Target, RNA polymerase subunit sigma-70 from Clostridia (possibly a single domain): MKKEDLRGKKYLESLLWYGTEIGEKTAELAYWQAAGGYSSGTSEADEILEREVELERLIRTLTQKKLDATRMIDEIQDPVARAVLRRRYILGDTWAKVAESCGGMSERNAHYVHDIALFDFEKIFTEE

Starting binder, a nanobody numbered sequentially along its chain: EVQLVESGGGLVQAGGSLRLSCVASGIISDDSIMAWYRQPPGNERDWVATIIVTLTQYADSVKGRFTVSRDNAKNTLYLQMNSLEPEDTATYYCWDDDAKIWGQGTLVTVSS

In silico complex, binder last:
């Protein structure tokens, strides 16, 4: 089975952009929460509240997907594989940071461990 | 159990438009993450668009031409494809991230 055919790989890759969206939506939520005391009892106040609810749903949904992935990564028995996948896809670290944080390995070796870890993850992902 | 069935594919000339539908057999939550993928002939399945609640995301190759949307009352995910190019020729698949299932696919062929 080729690496590019792994459904788990595509699942994990989507998490990288979820992290960015969580950060942006959290900052926007804080902005609207601070603004919500102005002009109370108006249609603008109602729109602000509706936007806050939408942002909370987005943040919650994206965060739950990262938590689901964390649970699956934690089932992998190889501790180095777990660390590489967690750093890359949950924490959003660059490959340089992943390599440094996982025992100071080279970036090439981090990619090698990652490729093996994807097969470990696929086994868990398809069993779920 | 959810099953996904895509439809709306066909033959269209470059510059034309198509609207794909993906009907789910079960109830799709407002919060479900759904996506469109496509598989060009002889190639791997590529991501096209995702919808998360009200957030939409698109592959660079389709931004501005494709629009993903959903109608929760009809349990249906849509992909509106405008300004079609021959490079858009592919089998298009619907994906439900909560159920982790694919649809059967619908073929889109864009002729020059």
């Amino acid at each position: 089975m080729k690496k590019e055919d792994l459904r788990g790989k595509k699942y994990l890759e989507s998490l990288l952009w979820y992290g960015t969206e969580i950060g942006e939506k959290t900052a926007e939520l804080a902005y609207w929460q601070a603004a919500g005391g102005y002009s109370s009892g108006t249609s603008e106040a109602d729109e602000i509240l509706e936007r806050e609810v939408e942002l909370e749903r987005l943040i919650r949904t994206l965060t739950q997907k990262k938590l689901d992935a964390t649970r699956m990564i934690d089932e992998i028995q190889d501790p180095v594989a777990r660390a590489v996948l967690r750093r890359r896809y949950i924490l959003g670290d660059t490959w340089a940071k992943v390599a440094e944080s996982c025992g100071g390995m080279s970036e090439r070796n981090a990619h090698y461990v990652h490729d093996i870890a994807l097969f470990d993850f696929e086994k868990i992902f398809t069993e779920e | 159990e959810v099953q996904l069935v895509e439809s709306g594919g066909g033959l269209v000339q470059a510059g034309g438009s198509l609207r794909l539908s993906c009907v789910a057999s079960g109830i799709i939550s407002d919060d479900s993450i759904m996506a469109w993928y496509r598989q060009p002939p002889g190639n791997e399945r590529d991501w096209v668009a995702t919808i998360i609640v009200t957030l939409t995301q698109y592959a660079d190759s389709v931004k501005g031409r494709f629009t993903v949307s959903r109608d929760n009352a009809k349990n249906t995910l849509y992909l509106q494809m405008n300004s079609l190019e021959p490079e858009d020729t592919a089998t298009y698949y619907c994906w439900d991230d909560d159920a982790k299932i694919w649809g059967q696919g619908t073929l889109v062929t864009v002729s020059s």

All structures and outcomes below are computational predictions, and none has been tested experimentally.

## Mutant 1: D31Y

D31Y replaces the binder's CDR1 residue Asp31, which forms a salt bridge with target Arg57. Were the binder to take it on, the predicted result would be a loss of binding. The mutant cannot be placed reliably on the target, possibly because tyrosine adds bulk and removes the negative charge facing the arginine.

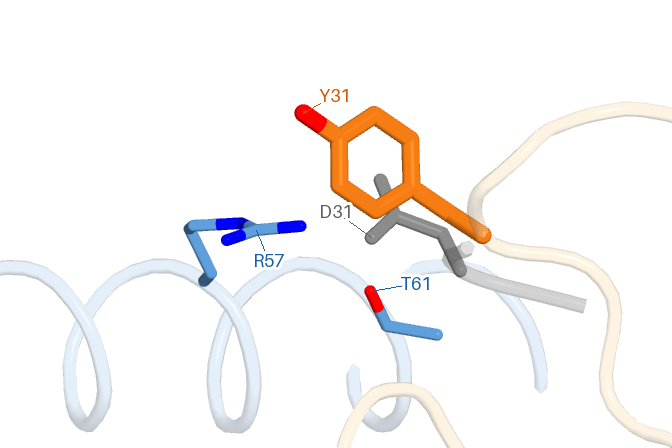
D31Y near target Arg57 and Thr61, with the old side chain in gray, the new one in orange and target residues in blue. Here and below, any dashes link polar atoms that lie close in one sampled model; only those that persist from model to model count as bonds in the text.

## Mutant 2: D31Q+T50G+T54I+D98N

Binder Asp31 and Asp98 (CDR3) pair with target Arg57 and Lys65, respectively. In CDR2, Thr50 grazes target Trp17 and Thr54 hydrogen-bonds to target Glu54. The computed outcome is a regression from the parent sequence. The binding mode is uncertain; losing charge pairs and a hydroxyl together could explain this, but no substitution is isolated.

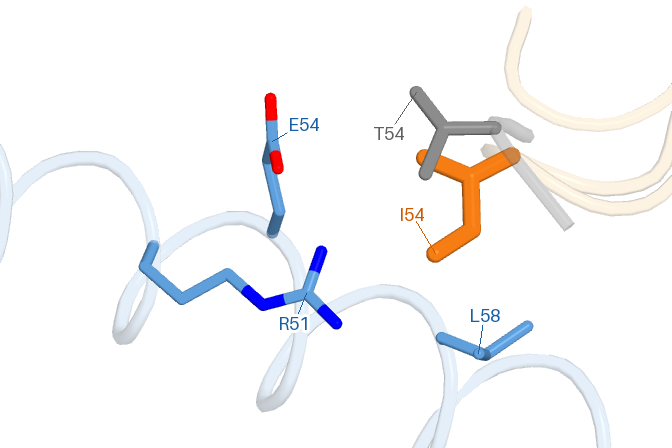
T54I beside target Arg51, Glu54 and Leu58.

## Mutant 3: L55Y

L55Y changes the CDR2 leucine lying against target Glu21. The substitution compromises predicted affinity. No dependable complex emerges, suggesting that a long, rigid phenol fits this site less well than a compact aliphatic side chain.

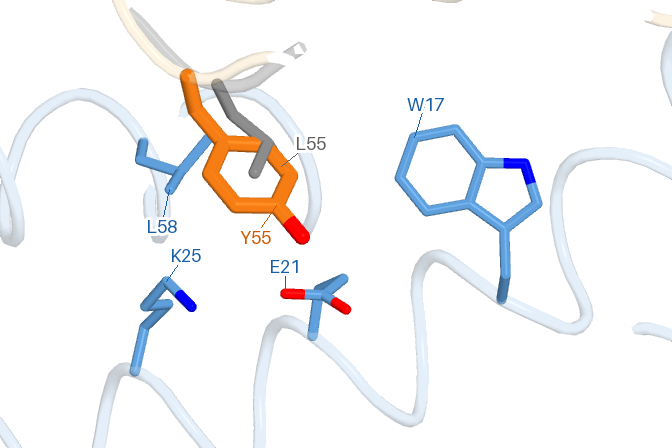
L55Y among target Trp17, Glu21, Lys25 and Leu58.

## Mutant 4: D31G+L55D

This pair alters the binder's partners for target Arg57 and Glu21. Adopting it would weaken modelled binding. The pose is unresolved, but either change is a plausible cause: glycine cannot form the salt bridge, and aspartate would bring negative charge near a glutamate.

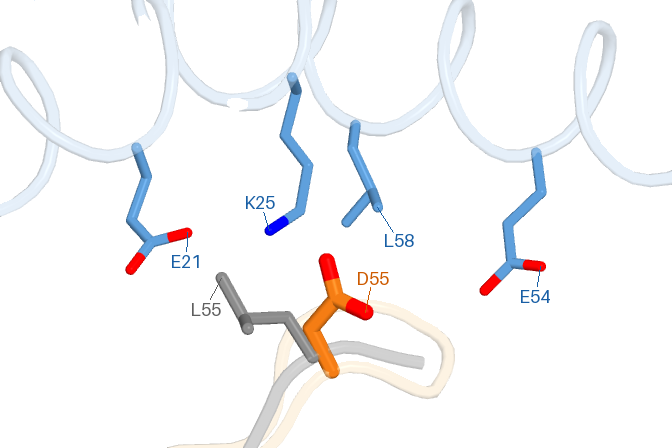
L55D, overlaid on the parent pose, with target Glu21, Lys25, Glu54 and Leu58.

## Mutant 5: D31L+T50S+T54H+K100L

Binder Asp31, Thr50 and Thr54 meet target Arg57, Trp17 and Glu54, respectively, while Lys100 in CDR3 rests on target Phe125. The prediction falls below that for the parent sequence. With no trustworthy pose, the loss cannot be assigned to a position, although the Asp31 charge is again missing.

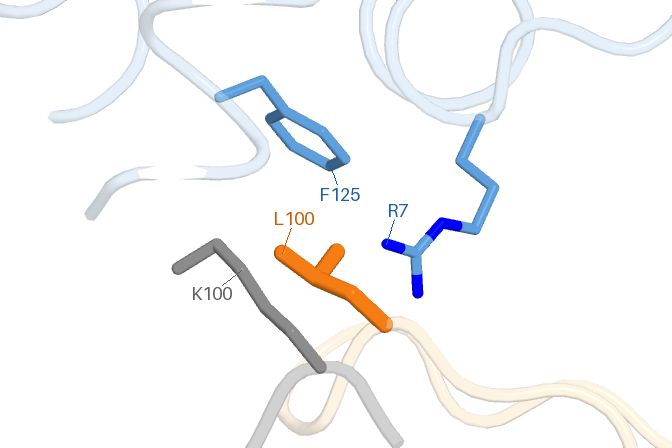
K100L near target Arg7 and Phe125.

## Mutant 6: D97L

D97L replaces a CDR3 aspartate that lies against target Lys65 and forms a salt bridge with it. Expected affinity drops. The mutant has no well-defined placement, and leucine's inability to pair with the lysine is a likely reason.

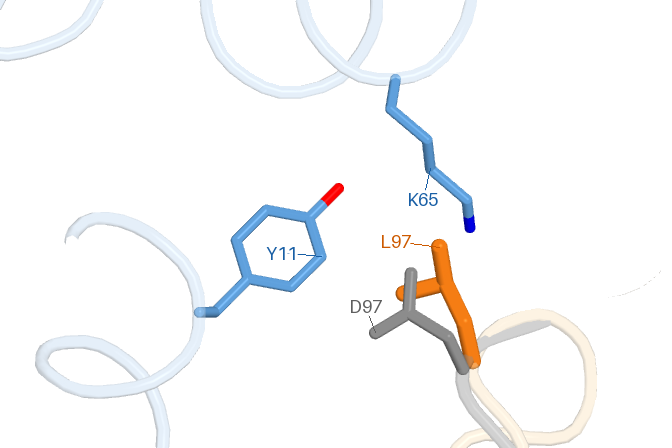
D97L, overlaid on the parent pose, with target Tyr11 and Lys65.

## Mutant 7: V53L

V53L lengthens the CDR2 side chain touching target Leu58. With this substitution, predicted binding improves, and the mutant becomes the parent sequence.

Leu53 reaches target Arg57 and Thr61 as well as Leu58, probably covering this helical surface more fully than valine. Binder Asp31, Trp47 and Leu55 gain packing against target Thr61, Lys10 and Leu58, respectively. The gain comes despite lost contacts from binder Ile33 to Thr61 and Ile52 to Tyr18, and the loss of Asp31's salt bridge, which is therefore not indispensable.

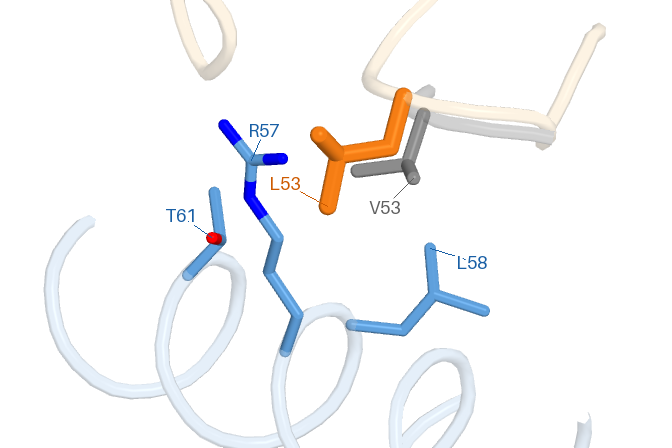
V53L against target Arg57, Leu58 and Thr61.

## Mutant 8: D98N

D98N neutralizes a CDR3 residue that pairs with target Lys65. The modelled outcome is a step back from the parent sequence. Asn98 only brushes the lysine, and binder Asp97 takes up a salt bridge with it. Binder Ile52 regains target Tyr18 but leaves Thr61, while Asp31 and Trp47 also lose packing. Because asparagine preserves size, charge appears to be what matters at position 98.

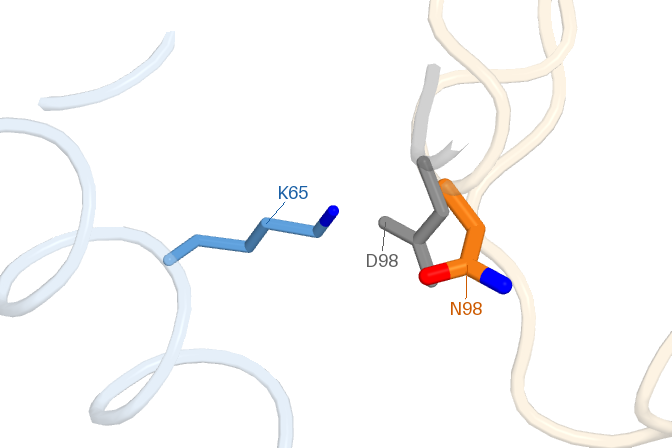
D98N beside target Lys65.

## Mutant 9: D30M+L53Y+T54S+L55H

Binder Asp30 in CDR1 now pairs with target Arg57, and Thr54 hydrogen-bonds to target Glu54. Binder Leu53 covers Arg57, Leu58 and Thr61, and Leu55 touches Trp17, Glu21 and Leu58. The combination severely compromises predicted affinity. No reliable pose remains; polar rings may fit poorly in place of the leucines, though the lost charge could also contribute.

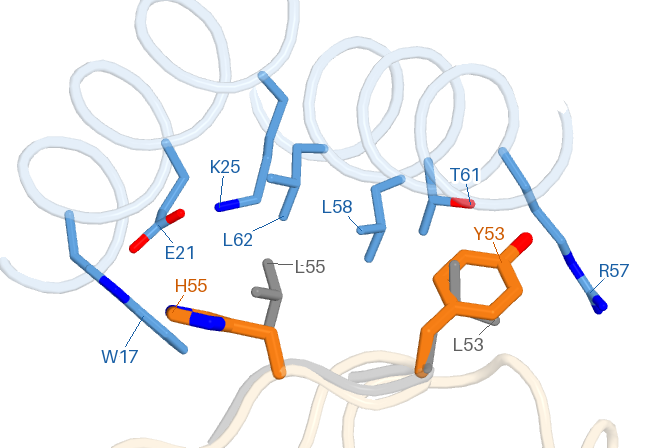
L55H and L53Y, overlaid on the parent pose, with target residues including Trp17, Glu21, Arg57 and Leu58.

## Mutant 10: I33V+Q57N

Both substitutions shorten a side chain: Ile33 in CDR1 contacts target Tyr18 and Lys65, and Gln57 in CDR2 contacts target Trp17. Together they would bring a large improvement in computed binding, and both are carried forward.

Val33 keeps Lys65 but releases Tyr18, and Asn57 stays on Trp17. Binder Asp31 gains a backbone hydrogen bond to target Lys65, and Lys100 reaches target Glu128. Smaller side chains may let the loops settle closer, but the contacts do not fully explain so large a gain, and neither substitution can be credited alone.

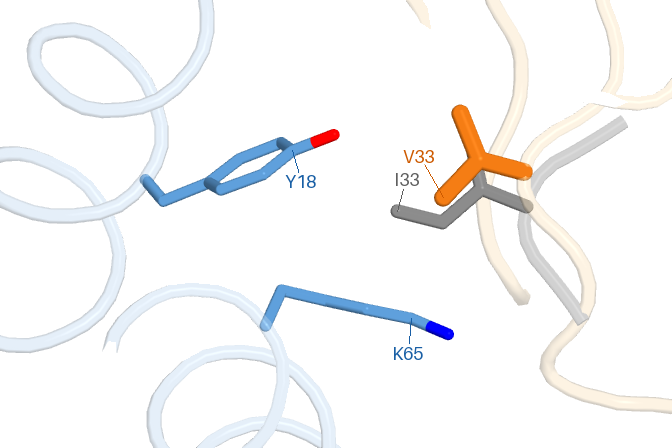
I33V with target Tyr18 and Lys65.

## Mutant 11: L53F+T56P

In CDR2, Leu53 lies across target Arg57, Leu58 and Thr61, whereas Thr56 makes only marginal contact with target Trp17. This mutant is predicted to be far inferior to the parent sequence. Its placement is uncertain; phenylalanine may be too bulky, or proline may distort the loop.

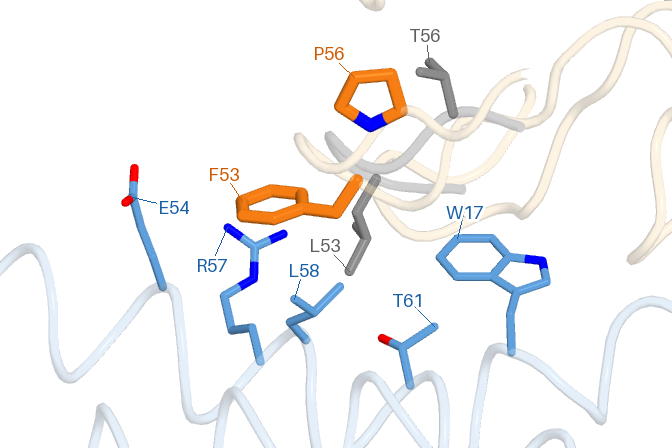
L53F and T56P with target Trp17, Glu54, Arg57, Leu58 and Thr61.

## Mutant 12: D31N+L53H+L55F+D97S

Binder Asp31 contacts target Thr61 and Lys65, and Asp97 now rests on target Tyr11. Leu53 sits on the Arg57, Leu58 and Thr61 patch, while Leu55 spans target Trp17, Glu21, Leu58 and Leu62. The substitutions sharply reduce expected affinity. No convincing complex forms, consistent with rings fitting the leucine sites badly, although the simultaneous removal of acidic groups confounds this reading.

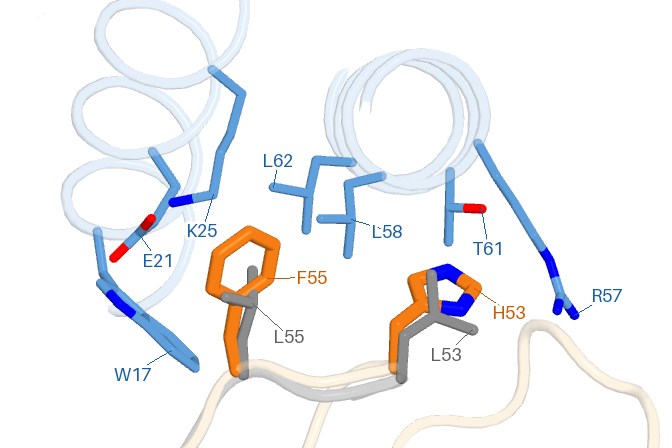
L55F and L53H, overlaid on the parent pose, with target residues including Trp17, Leu58, Thr61 and Leu62.

## Mutant 13: D31K+V33R+T54W+N57L

Binder Asp31 and Val33 both contact target Lys65, Thr54 skims target Glu54 and Leu58, and Asn57 lies on target Trp17. Making these changes would cause a large predicted loss of binding. The pose is undetermined, but positive charges in CDR1 could be repelled by target Arg57 and Lys65, and tryptophan adds considerable bulk.

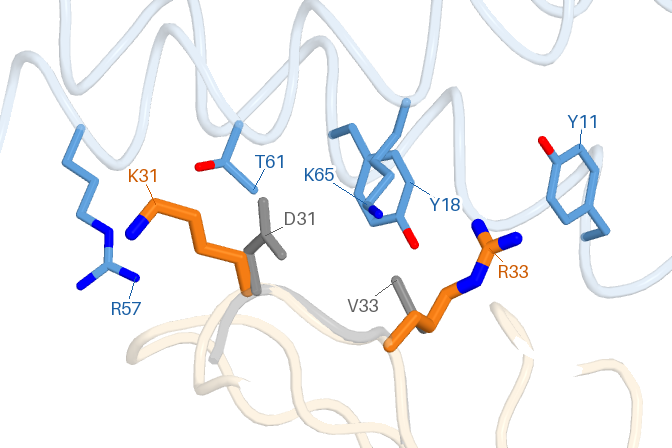
V33R and D31K, overlaid on the parent pose, with target Tyr11, Tyr18, Arg57, Thr61 and Lys65.

## Mutant 14: D31K+L55A

Binder Asp31 adjoins target Thr61 and Lys65, and Leu55 fills the site formed by target Trp17, Glu21, Leu58 and Leu62. The computed result is a steep regression from the parent sequence. The mutant cannot be positioned reliably. Charge reversal near basic residues and a cavity left by alanine are both plausible causes.

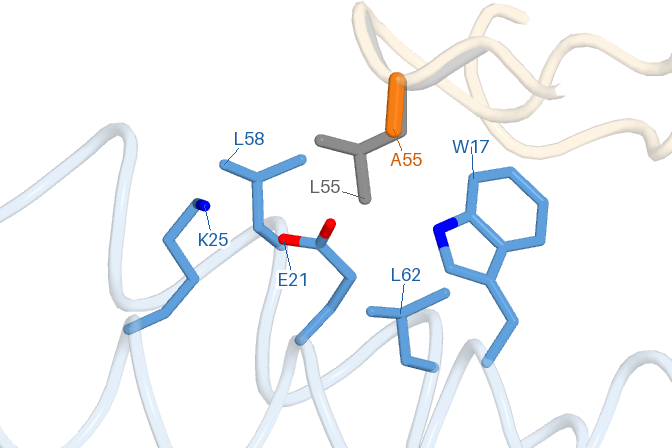
L55A, overlaid on the parent pose, with target Trp17, Glu21, Lys25, Leu58 and Leu62.

## Mutant 15: S32D+I52L+D97E+A99L

Binder Ser32 (CDR1) and Ala99 (CDR3) have no persistent target contacts. Ile52 in CDR2 touches target Trp17, Thr61, Leu62 and Lys65, and Asp97 touches target Tyr11. This set boosts predicted affinity and gives the new parent sequence.

Leu52 keeps Thr61 and Lys65, trading Trp17 and Leu62 for Tyr18. Asp32 grazes Lys65, Glu97 stays on Tyr11, and Leu99 makes no lasting contact. Binder Asp31 takes over the Arg57 salt bridge from Asp30, and an unfavorable approach between binder Glu44 and target Glu4 disappears. Better charge matching and repacking may both help, but their contributions cannot be separated.

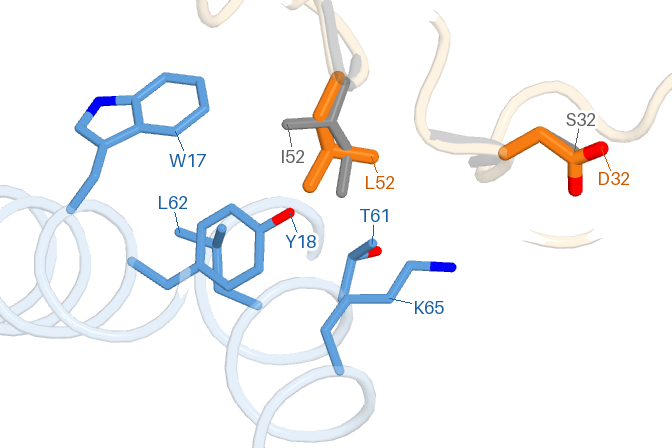
I52L and S32D with target Trp17, Tyr18, Thr61, Leu62 and Lys65.

## Mutant 16: D32W+T50M+L55Y+N57I

Binder Asp32 lightly touches target Lys65, while Thr50, Leu55 and Asn57 all contact target Trp17, with Leu55 also reaching Glu21, Leu58 and Leu62. Were these substitutions adopted, modelled binding would be much weaker. Met50 moves to target Tyr18, Tyr55 hydrogen-bonds to Glu21, and Trp32 and Ile57 make no stable contact. The new hydrogen bond probably cannot repay the packing lost around Trp17, Leu58 and Leu62.

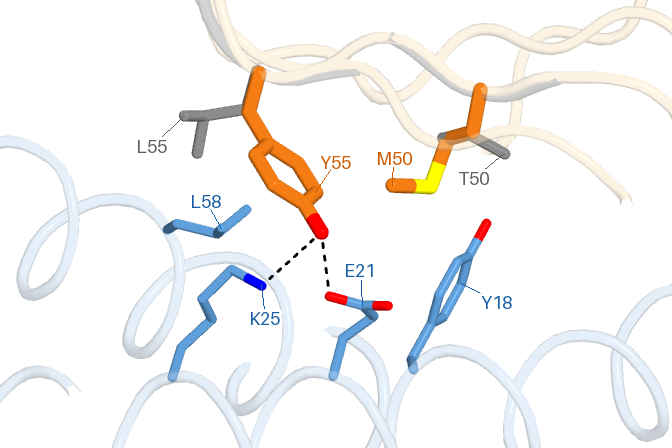
L55Y and T50M with target Tyr18, Glu21, Lys25 and Leu58, the parent binder overlaid on the new pose.

## Resulting design

The best design is mutant 15, which carries S32D+I33V+I52L+V53L+Q57N+D97E+A99L relative to the start. It is predicted to bind far better than the starting nanobody, and its interface is modelled with confidence.

Its sequence: EVQLVESGGGLVQAGGSLRLSCVASGIISDDDVMAWYRQPPGNERDWVATILLTLTNYADSVKGRFTVSRDNAKNTLYLQMNSLEPEDTATYYCWDEDLKIWGQGTLVTVSS

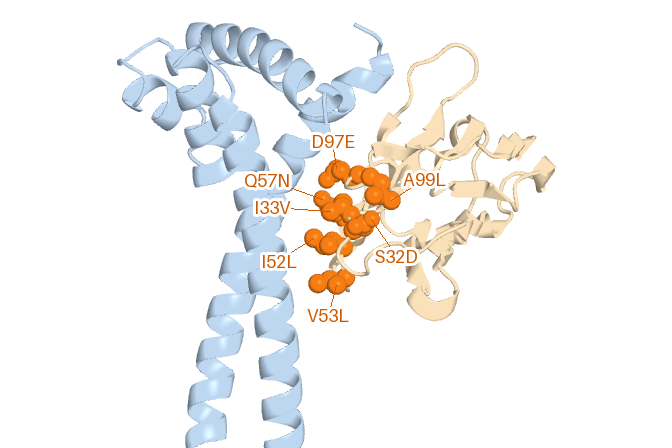
The whole final complex, with the target in pale blue, the binder in pale orange and side chains that differ from the start as orange spheres.

The predictions favor medium-sized aliphatic side chains in CDR2. Binder Leu53 covers target Arg57, Leu58 and Thr61, and is the only substitution shown to help on its own. Leu55 sits among target Trp17, Glu21, Leu58 and Leu62, and Leu52 meets Tyr18, Thr61 and Lys65. Compact Val33, on target Lys65, and Asn57, beside Thr50 on target Trp17, are favored as a pair.

Around this core, the target's basic residues favor acidic partners: binder Asp31 for Arg57 and Asp98 for Lys65. Position 97, against target Tyr11, is acidic in every improved design. Binder Tyr37, Trp95 and Trp102 pack against target Arg7, Trp47 against Lys10, and Lys100 against Phe125 and Glu128, though the value of these contacts is not tested individually.

The predictions argue against replacing Leu55 or removing the negative charge at binder positions 31, 97 or 98. Rings at position 53 and positive charges in CDR1 also look best avoided, although that evidence comes only from combined substitutions.